Interviewer: Which surface of the target does this nanobody cover?

Designer: A mostly helical face of a DUF3253 domain-containing protein from a Planctomycetaceae bacterium, plus a neighbouring loop. Both the structures and the outcomes here are computed, not measured.

Interviewer: The target is MQASDTLTPQLRDHCTQVLEAYLIRDAASRSASPDYSGWLDRITRMDGLTARDLTSAHGFLIAEGLLRFEITGRSVGLQYQVSTLGRDMLRKANATSEEDEPDARTDVEEPDTRSAA

The starting nanobody is QVQLVESGGGLVQAGGTLKLSCAASGSILRRYIMAWYRQAPGKQRELVASIFSNGGTDYADSVKGRFTISKDNAENTLYLRMNSLKPEDTAVYYCKAIRDGRRGAEEYWGQGTQVTVSS

Predicted starting complex, target first:
């Protein structure tokens, strides 16, 4: 059986929203508790997404390594954390203006001319 | 650096309406995930409403149907319209902006604005 189309525009939007929701909740948990582990309970409900949408987004995110999971205690079940790769994906989504900017590497790698004296 | 300044808090009777604002400077809000949080005395800070980079929104169950998050990219301002306010909504309200930028994660909090709902 061939895998279904894995990244429709809708699934991409849902995956981005789910990743962003984990980032928001991570920030809330860090503010709220010094005992926060860095791991979050599964997001099971989001406005505008059905349970099936959430399941599909989690499945894609986990399979692509964009969202990490771990078993932390039996009473909690699986817990989740945005991976470095997931953060990179969000950075690429935010980088629409990056294609409008020149490559800053040529300026950043050279010493400041003020310091050459 | 983004700076966030909340305003619009105050004292209101139960059943009343308030509109909170969060003015941003230093960067354009369009590229950020934005959220409102609140913290009542002696309680943990809780997420109230979120607006994602694609414009989608999400609300805590306790405020759904009563609160509306929105942003005005031209004015660089995030809003929270609060209807049918209850004494349980009494808290300091904070706005937050998050994105992953070239230098890694960027997170900014506002200073907070007090909302007090009297019965």
């Amino acid at each position: 059986m061939q895998a279904s189309d894995t990244l429709t525009p809708q699934l991409r939007d849902h995956c981005t929203q789910v990743l962003e929701a984990y980032l928001i909740r991570d920030a809330a948990s860090r503010s709220a508790s010094p005992d926060y582990s860095g791991w979050l309970d599964r997001i099971t409900r989001m406005d505008g997404l059905t349970a099936r949408d959430l399941t599909s987004a989690h499945g894609f995110l986990i399979a692509e390594g964009l969202l990490r999971f771990e078993i932390t205690g039996r009473s909690v079940g699986l817990q989740y954390q945005v991976s470095t790769l997931g953060r990179d994906m969000l950075r690429k989504a935010n980088a629409t203006s990056e294609e409008d900017e020149p490559d800053a590497r040529t300026d950043v790698e050279e010493p400041d001319t003020r310091s050459a004296a | 650096q983004v700076q966030l300044v909340e305003s619009g808090g105050g004292l209101v009777q139960a059943g009343g309406t308030l509109k909170l604002s969060c003015a941003a400077s230093g960067s354009i809000l369009r590229r950020y995930i934005m959220a409102w949080y609140r913290q009542a005395p002696g309680k943990q800070r809780e997420l109230v409403a979120s607006i994602f980079s694609n414009g989608g929104t999400d609300y805590a169950d306790s405020v759904k149907g009563r609160f509306t998050i929105s942003k005005d990219n031209a004015e660089n301002t995030l809003y929270l319209r609060m209807n049918s306010l209850k004494p349980e909504d009494t808290a300091v309200y904070y706005c937050k902006a998050i994105r992953d930028g070239r230098r890694g994660a960027e997170e900014y909090w506002g200073q907070g604005t007090q909302v007090t709902v009297s019965s």

Numbering is sequential along each chain, not by an antibody scheme. How does it sit?

Designer: The binder's Ile33, Phe52 and Ile98 lie along the target helix bearing Glu20 and Ile24. CDR2 also reaches the target loop from Arg45 to Asp47, and CDR3 meets a second helix at Arg87 and Arg91.

Interviewer: What does K96R/E107Y do in CDR3?

Designer: It ranks lower, so the starting design stays the incumbent. Lys96 only grazes the target's Ala27, whereas arginine hydrogen-bonds to that backbone and to Ser31. Tyr107 rests against Ala27 but gives up glutamate's salt bridge to the target's Arg30. Extra contacts need not make a better design.

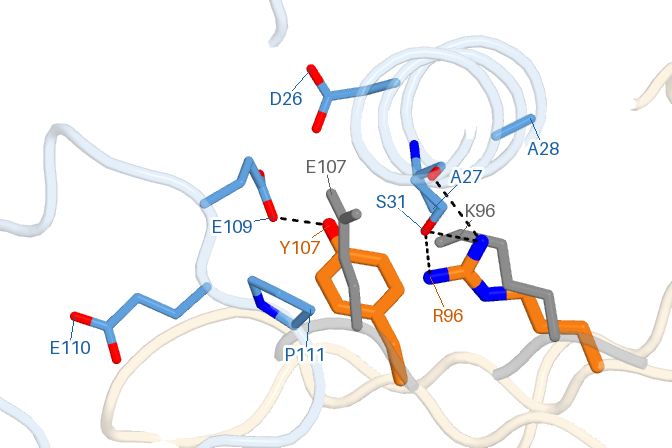
K96R/E107Y near the target's Ala27, Ala28 and Ser31, with old side chains gray, new ones orange and target residues blue. In every panel, a dashed line is a polar contact in that particular model; a bond that most other predictions lack is treated as absent in the text.

Interviewer: And L29A/E107D?

Designer: This variant is superior by the score and becomes the incumbent. Position 29 in CDR1 makes no lasting target contact either way, and the shorter Asp107 hardly reaches the target's Arg30. The binder's Asp100 trades its salt bridge with Arg87 for packing against Leu90. These contacts don't explain the gain.

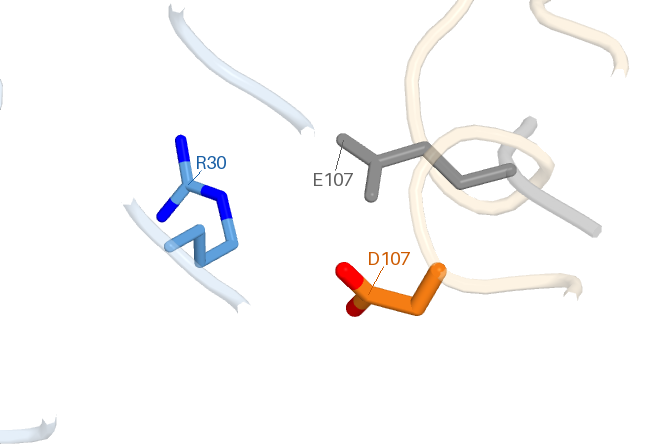
E107D beside the target's Arg30, with the old binder laid onto the new pose.

Interviewer: What about S53E/D107E?

Designer: It ranks far lower, with no reliable pose. Ser53 in CDR2 hydrogen-bonds to the target's Glu20 through both backbone and side chain, and a glutamate there would put acid against acid. That is the likelier problem, since the starting design accommodates Glu107.

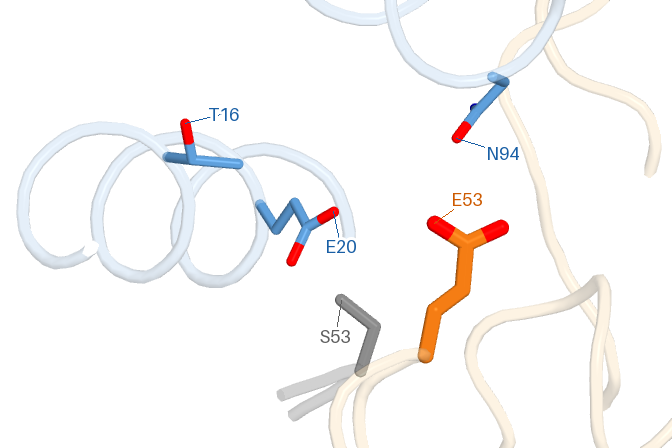
S53E near the target's Thr16, Glu20 and Asn94.

Interviewer: How does F52Y compare?

Designer: It ranks about level, and Phe52 stays. Either ring at this CDR2 position lies against the target's Gln17, Glu20, Ala21, Ile24 and Met46. The hydroxyl appears to be tolerated without adding anything.

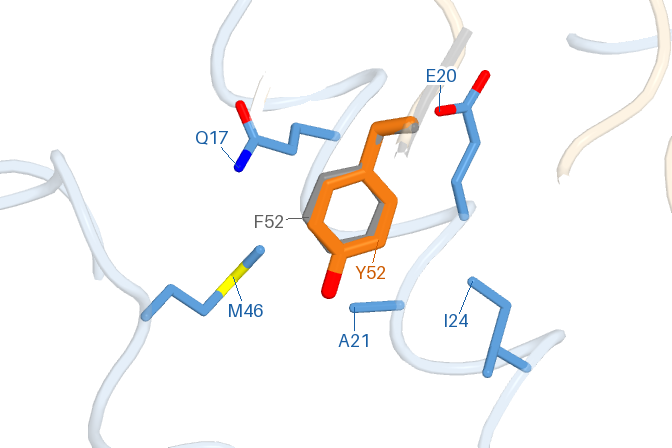
F52Y among the target's Gln17, Glu20, Ala21, Ile24 and Met46.

Interviewer: What comes of R31K/G101R?

Designer: By the score it is far inferior. In CDR1, Arg31 rests on the target's Asn94, while lysine forms a salt bridge with the target's Asp100. In CDR3, Gly101 brushes the target's Leu23, Arg87, Leu90 and Arg91, and arginine gains a backbone hydrogen bond to Arg91. However, the binder's Asp100 leaves Leu90, and the added positive charge may suit this arginine-rich patch poorly.

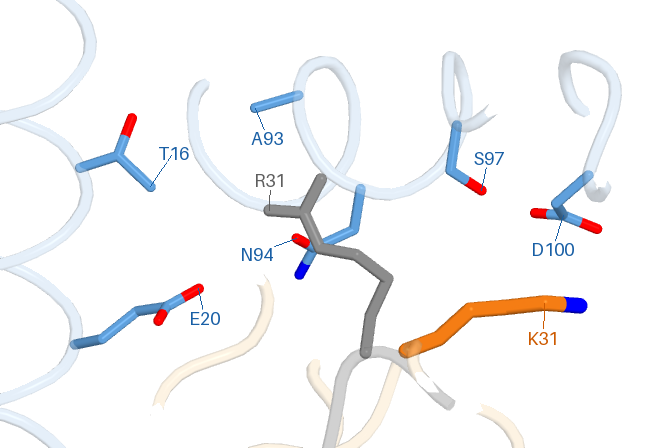
R31K near the target's Asn94 and Asp100.

Interviewer: And G101K on its own?

Designer: That ranks lower. Lysine keeps only a faint contact with the target's Arg91, and the binder's Asp100 again loses Leu90. Both long, positive replacements for glycine accompany that loss, suggesting that the loop needs something small or flexible here.

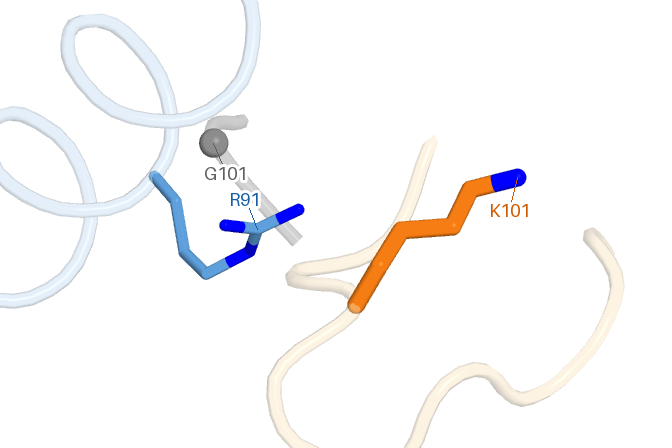
G101K beside the target's Arg91, with the old binder laid onto the new pose.

Interviewer: What happens with N54Y/T57D in CDR2?

Designer: The variant is far inferior by the score and has no dependable pose. Asn54 hydrogen-bonds to the target's Asp13 and Gln17, which a bulky tyrosine may be unable to do. Thr57 skims the target's Asp47, where aspartate could be repelled. Either mutation could be responsible.

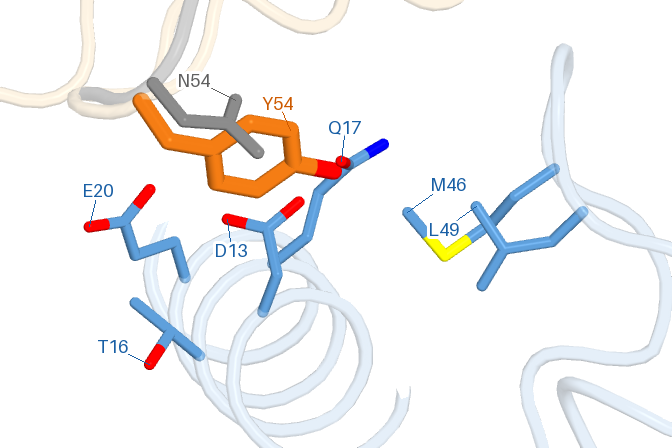
N54Y near the target's Asp13 and Gln17, with the variant laid onto the earlier pose.

Interviewer: How does F52V fare?

Designer: It ranks far lower. Valine retains the target's Gln17, Glu20 and Ala21 but loses Ile24 and Met46. The binder shifts, forming a few new contacts while breaking the hydrogen bonds from its Tyr37 to the Ile24 backbone and from its Asn54 to Gln17. The ring's reach seems to hold the pose in place.

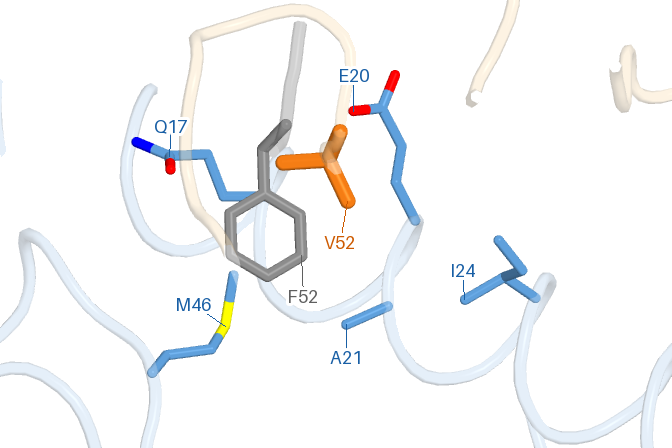
F52V among the target's Gln17, Glu20, Ala21, Ile24 and Met46.

Interviewer: And F52A/R103P?

Designer: This too ranks far lower, and no trustworthy pose emerges. Alanine removes the ring spanning the target's helix and Met46, which fits the valine result. Arg103 only brushes the target's Arg87, but proline could distort CDR3, so the effects cannot be separated.

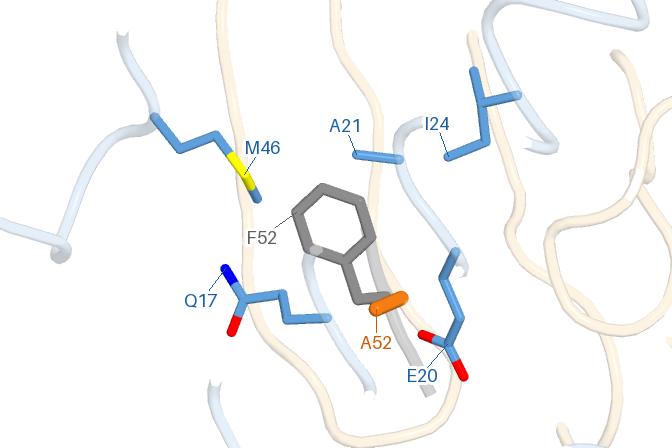
F52A near the target's Glu20, Ile24 and Met46, with the variant laid onto the earlier pose.

Interviewer: What about S50R/R99I?

Designer: The score marks it as far inferior, and its placement is uncertain. Ser50 in CDR2 sits at the edge of the target's Ile24, where arginine may be too large and charged. In CDR3, Arg99 lies near the target's Arg91 and forms a salt bridge with Glu98, which isoleucine cannot.

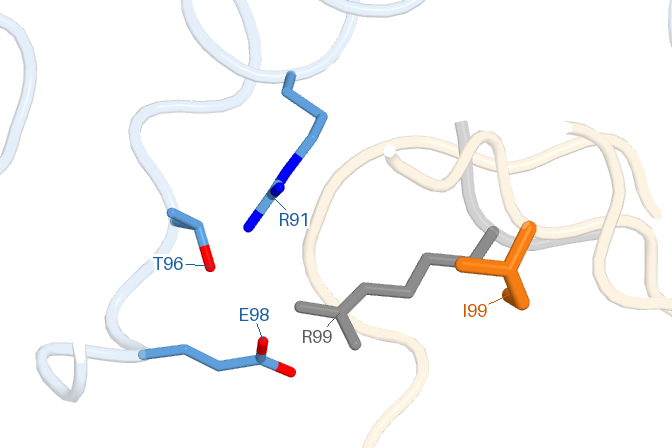
R99I near the target's Arg91 and Glu98, with the variant laid onto the earlier pose.

Interviewer: Where does I33L/D100I land?

Designer: It ranks higher and takes over as the incumbent. In CDR1, Leu33 keeps isoleucine's contacts with the target's Glu20 and Ile24 and adds Leu23. In CDR3, Ile100 still lies against the target's Leu90 and Asn94, losing a hydrogen bond to Asn94 but removing a negative charge near Glu20. More hydrophobic contact and less repulsion plausibly help, though neither mutation is isolated.

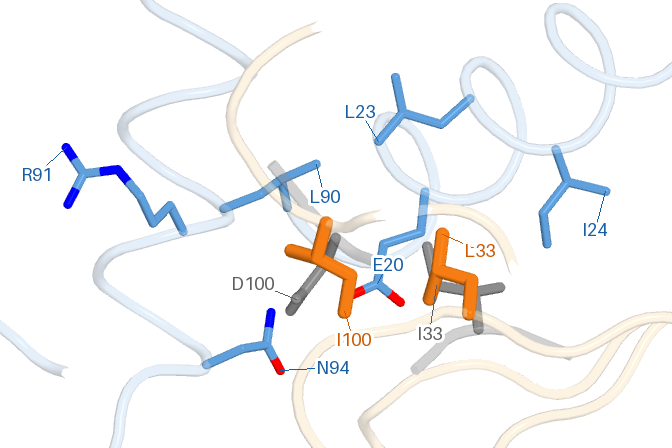
I33L/D100I near the target's Glu20, Leu23, Ile24, Leu90 and Asn94.

Interviewer: And L33R/A105L?

Designer: That variant ranks far lower, without a credible pose. Ala105 in CDR3 has no persistent target contact, so suspicion falls on Arg33. Although it might pair with the target's Glu20, it would bring a charge against Leu23 and Ile24, where leucine fits.

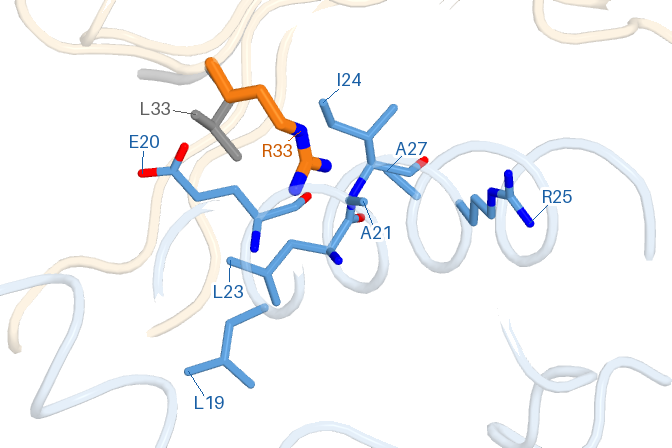
L33R near the target's Glu20, Leu23 and Ile24, with the variant laid onto the earlier pose.

Interviewer: What does S50G/T57I do in CDR2?

Designer: It is far inferior by the score. Before and after, position 50 just grazes the target's Ile24 and position 57 its Asp47, so the contacts offer no explanation. Glycine might loosen the strand, but that is conjecture.

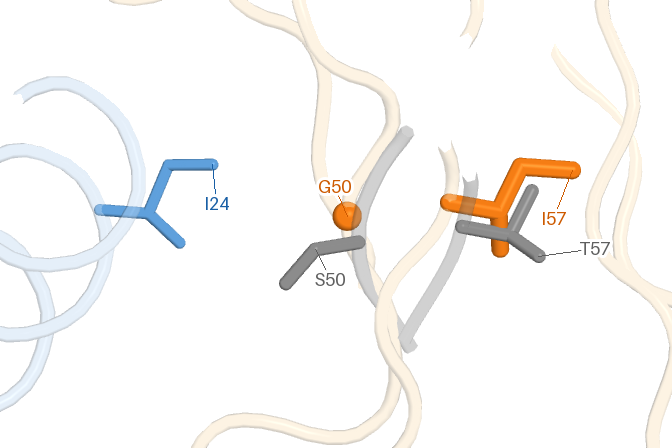
S50G/T57I, with the target's Ile24.

Interviewer: How about I100V?

Designer: The ranking is essentially unchanged, and Ile100 stays. Valine keeps the target's Leu90 and lets go of Asn94, suggesting that a smaller hydrophobic side chain can serve here.

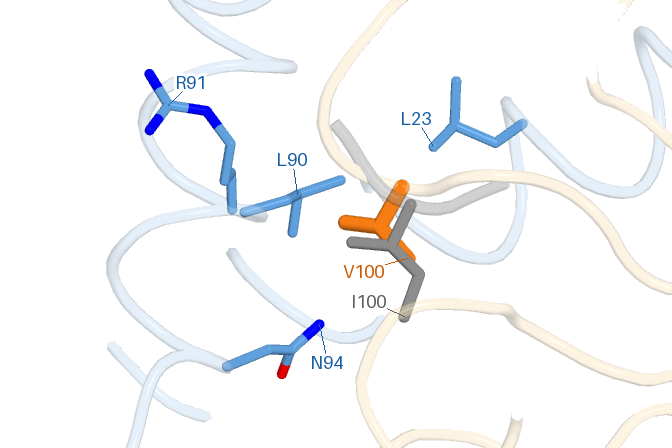
I100V near the target's Leu23, Leu90, Arg91 and Asn94.

Interviewer: And I98L in CDR3?

Designer: It roughly ties with the incumbent, which keeps Ile98. Leucine adds the target's Leu23 to the Ile24 and Ala27 that isoleucine covers, while the binder's framework Leu47 loses Ile24. Either shape seems to suit this nonpolar patch.

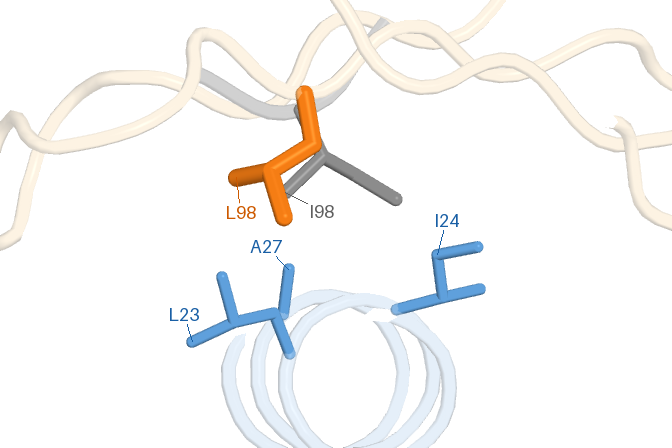
I98L beside the target's Leu23, Ile24 and Ala27.

Interviewer: What comes of R30Q/D107Q?

Designer: It ranks far lower, and the pose is unresolved. In the incumbent, the binder's Arg30 in CDR1 rests on the target's Thr96, and Asp107 now forms a salt bridge with the target's Arg30. Glutamine cannot supply that charge pairing, though either mutation may matter.

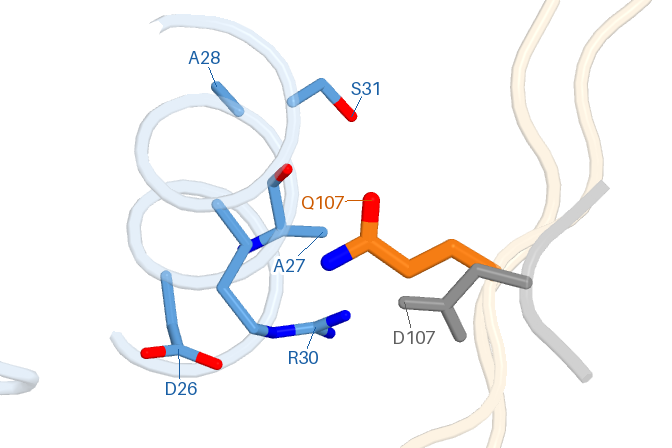
D107Q near the target's Ala27, Arg30 and Ser31, with the variant laid onto the earlier pose.

Interviewer: What about K96H?

Designer: It is superior by the score and becomes the incumbent. Lysine rests on the target's Ala27, while histidine covers both Ala27 and Ala28. Further along CDR3, Ile100 leaves Asn94 and settles against the target's Leu23, Arg87 and Arg91. A compact, largely neutral ring probably suits the two alanines better than a long, charged chain.

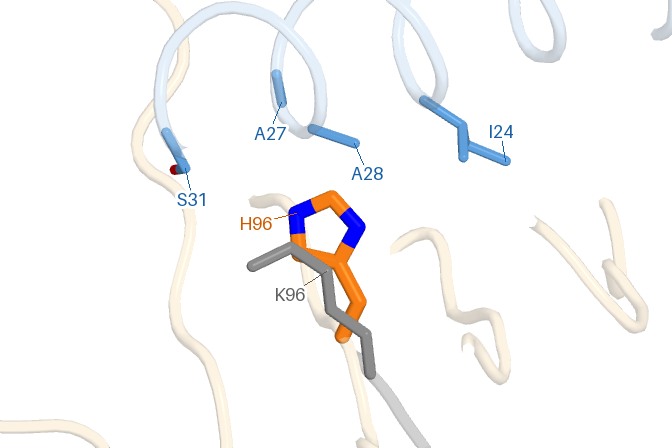
K96H near the target's Ile24, Ala27, Ala28 and Ser31.

Interviewer: And L33F/G56E?

Designer: That ranks lower, and the binder adopts a different pose. Position 33 leaves the target's Glu20, Leu23 and Ile24 for Ala28. In CDR2, Gly56 brushes the target's Gln17, whereas glutamate forms a salt bridge with Arg25. The ring may be too bulky for leucine's site, or the new charge may draw the binder away.

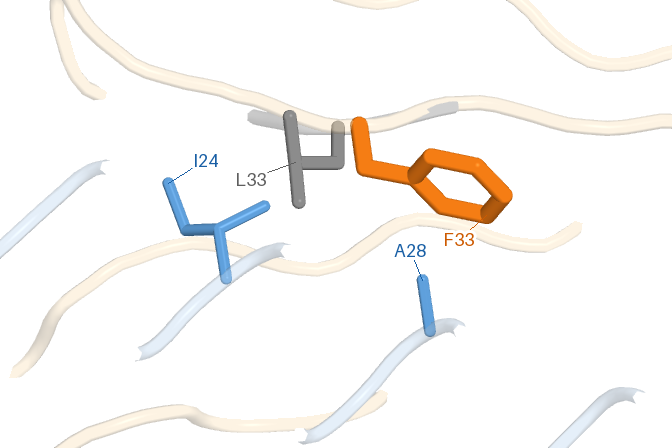
L33F with the target's Ile24 and Ala28, with the old binder laid onto the new pose.

Interviewer: Which design comes out best overall?

Designer: The one carrying L29A/I33L/K96H/D100I/E107D. It ranks far higher than the start, and its interface is predicted with confidence.

Its sequence is QVQLVESGGGLVQAGGTLKLSCAASGSIARRYLMAWYRQAPGKQRELVASIFSNGGTDYADSVKGRFTISKDNAENTLYLRMNSLKPEDTAVYYCHAIRIGRRGAEDYWGQGTQVTVSS

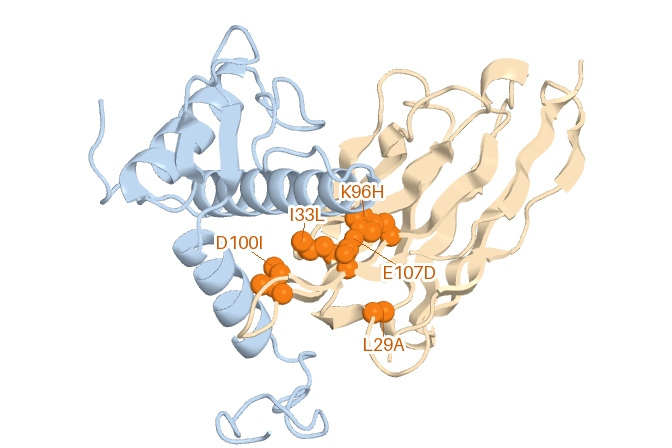
The final complex, with the target pale blue, the binder pale orange and side chains that differ from the start as orange spheres.

Interviewer: So what does this target want from a binder?

Designer: The predictions favor nonpolar cover along the target's Leu23, Ile24, Ala27 and Ala28. On the binder, that means leucine at 33, isoleucine or leucine at 98 and histidine at 96. Position 52 needs an aromatic ring reaching the target's Ile24 and Met46, and position 100 suits isoleucine or valine against its Leu90.

Polar contacts surround that core in the model. The binder's Ser53 and Asn54 hydrogen-bond to Glu20 and Gln17, and its Tyr37 to the Ile24 backbone. Its Asp61 and Lys64 pair with Arg45 and Asp47, while its Asp107 and Trp109 hydrogen-bond to Ser31.

The predictions argue against shrinking binder position 52 or putting a long, positive side chain at 101. Less certainly, because these mutations come in pairs, they disfavor acids facing the target's Glu20 or Asp47, arginine or phenylalanine at binder position 33, and replacing Ser50. A new salt bridge or hydrogen bond is no guarantee of stronger predicted binding, especially when it comes with a disturbed core.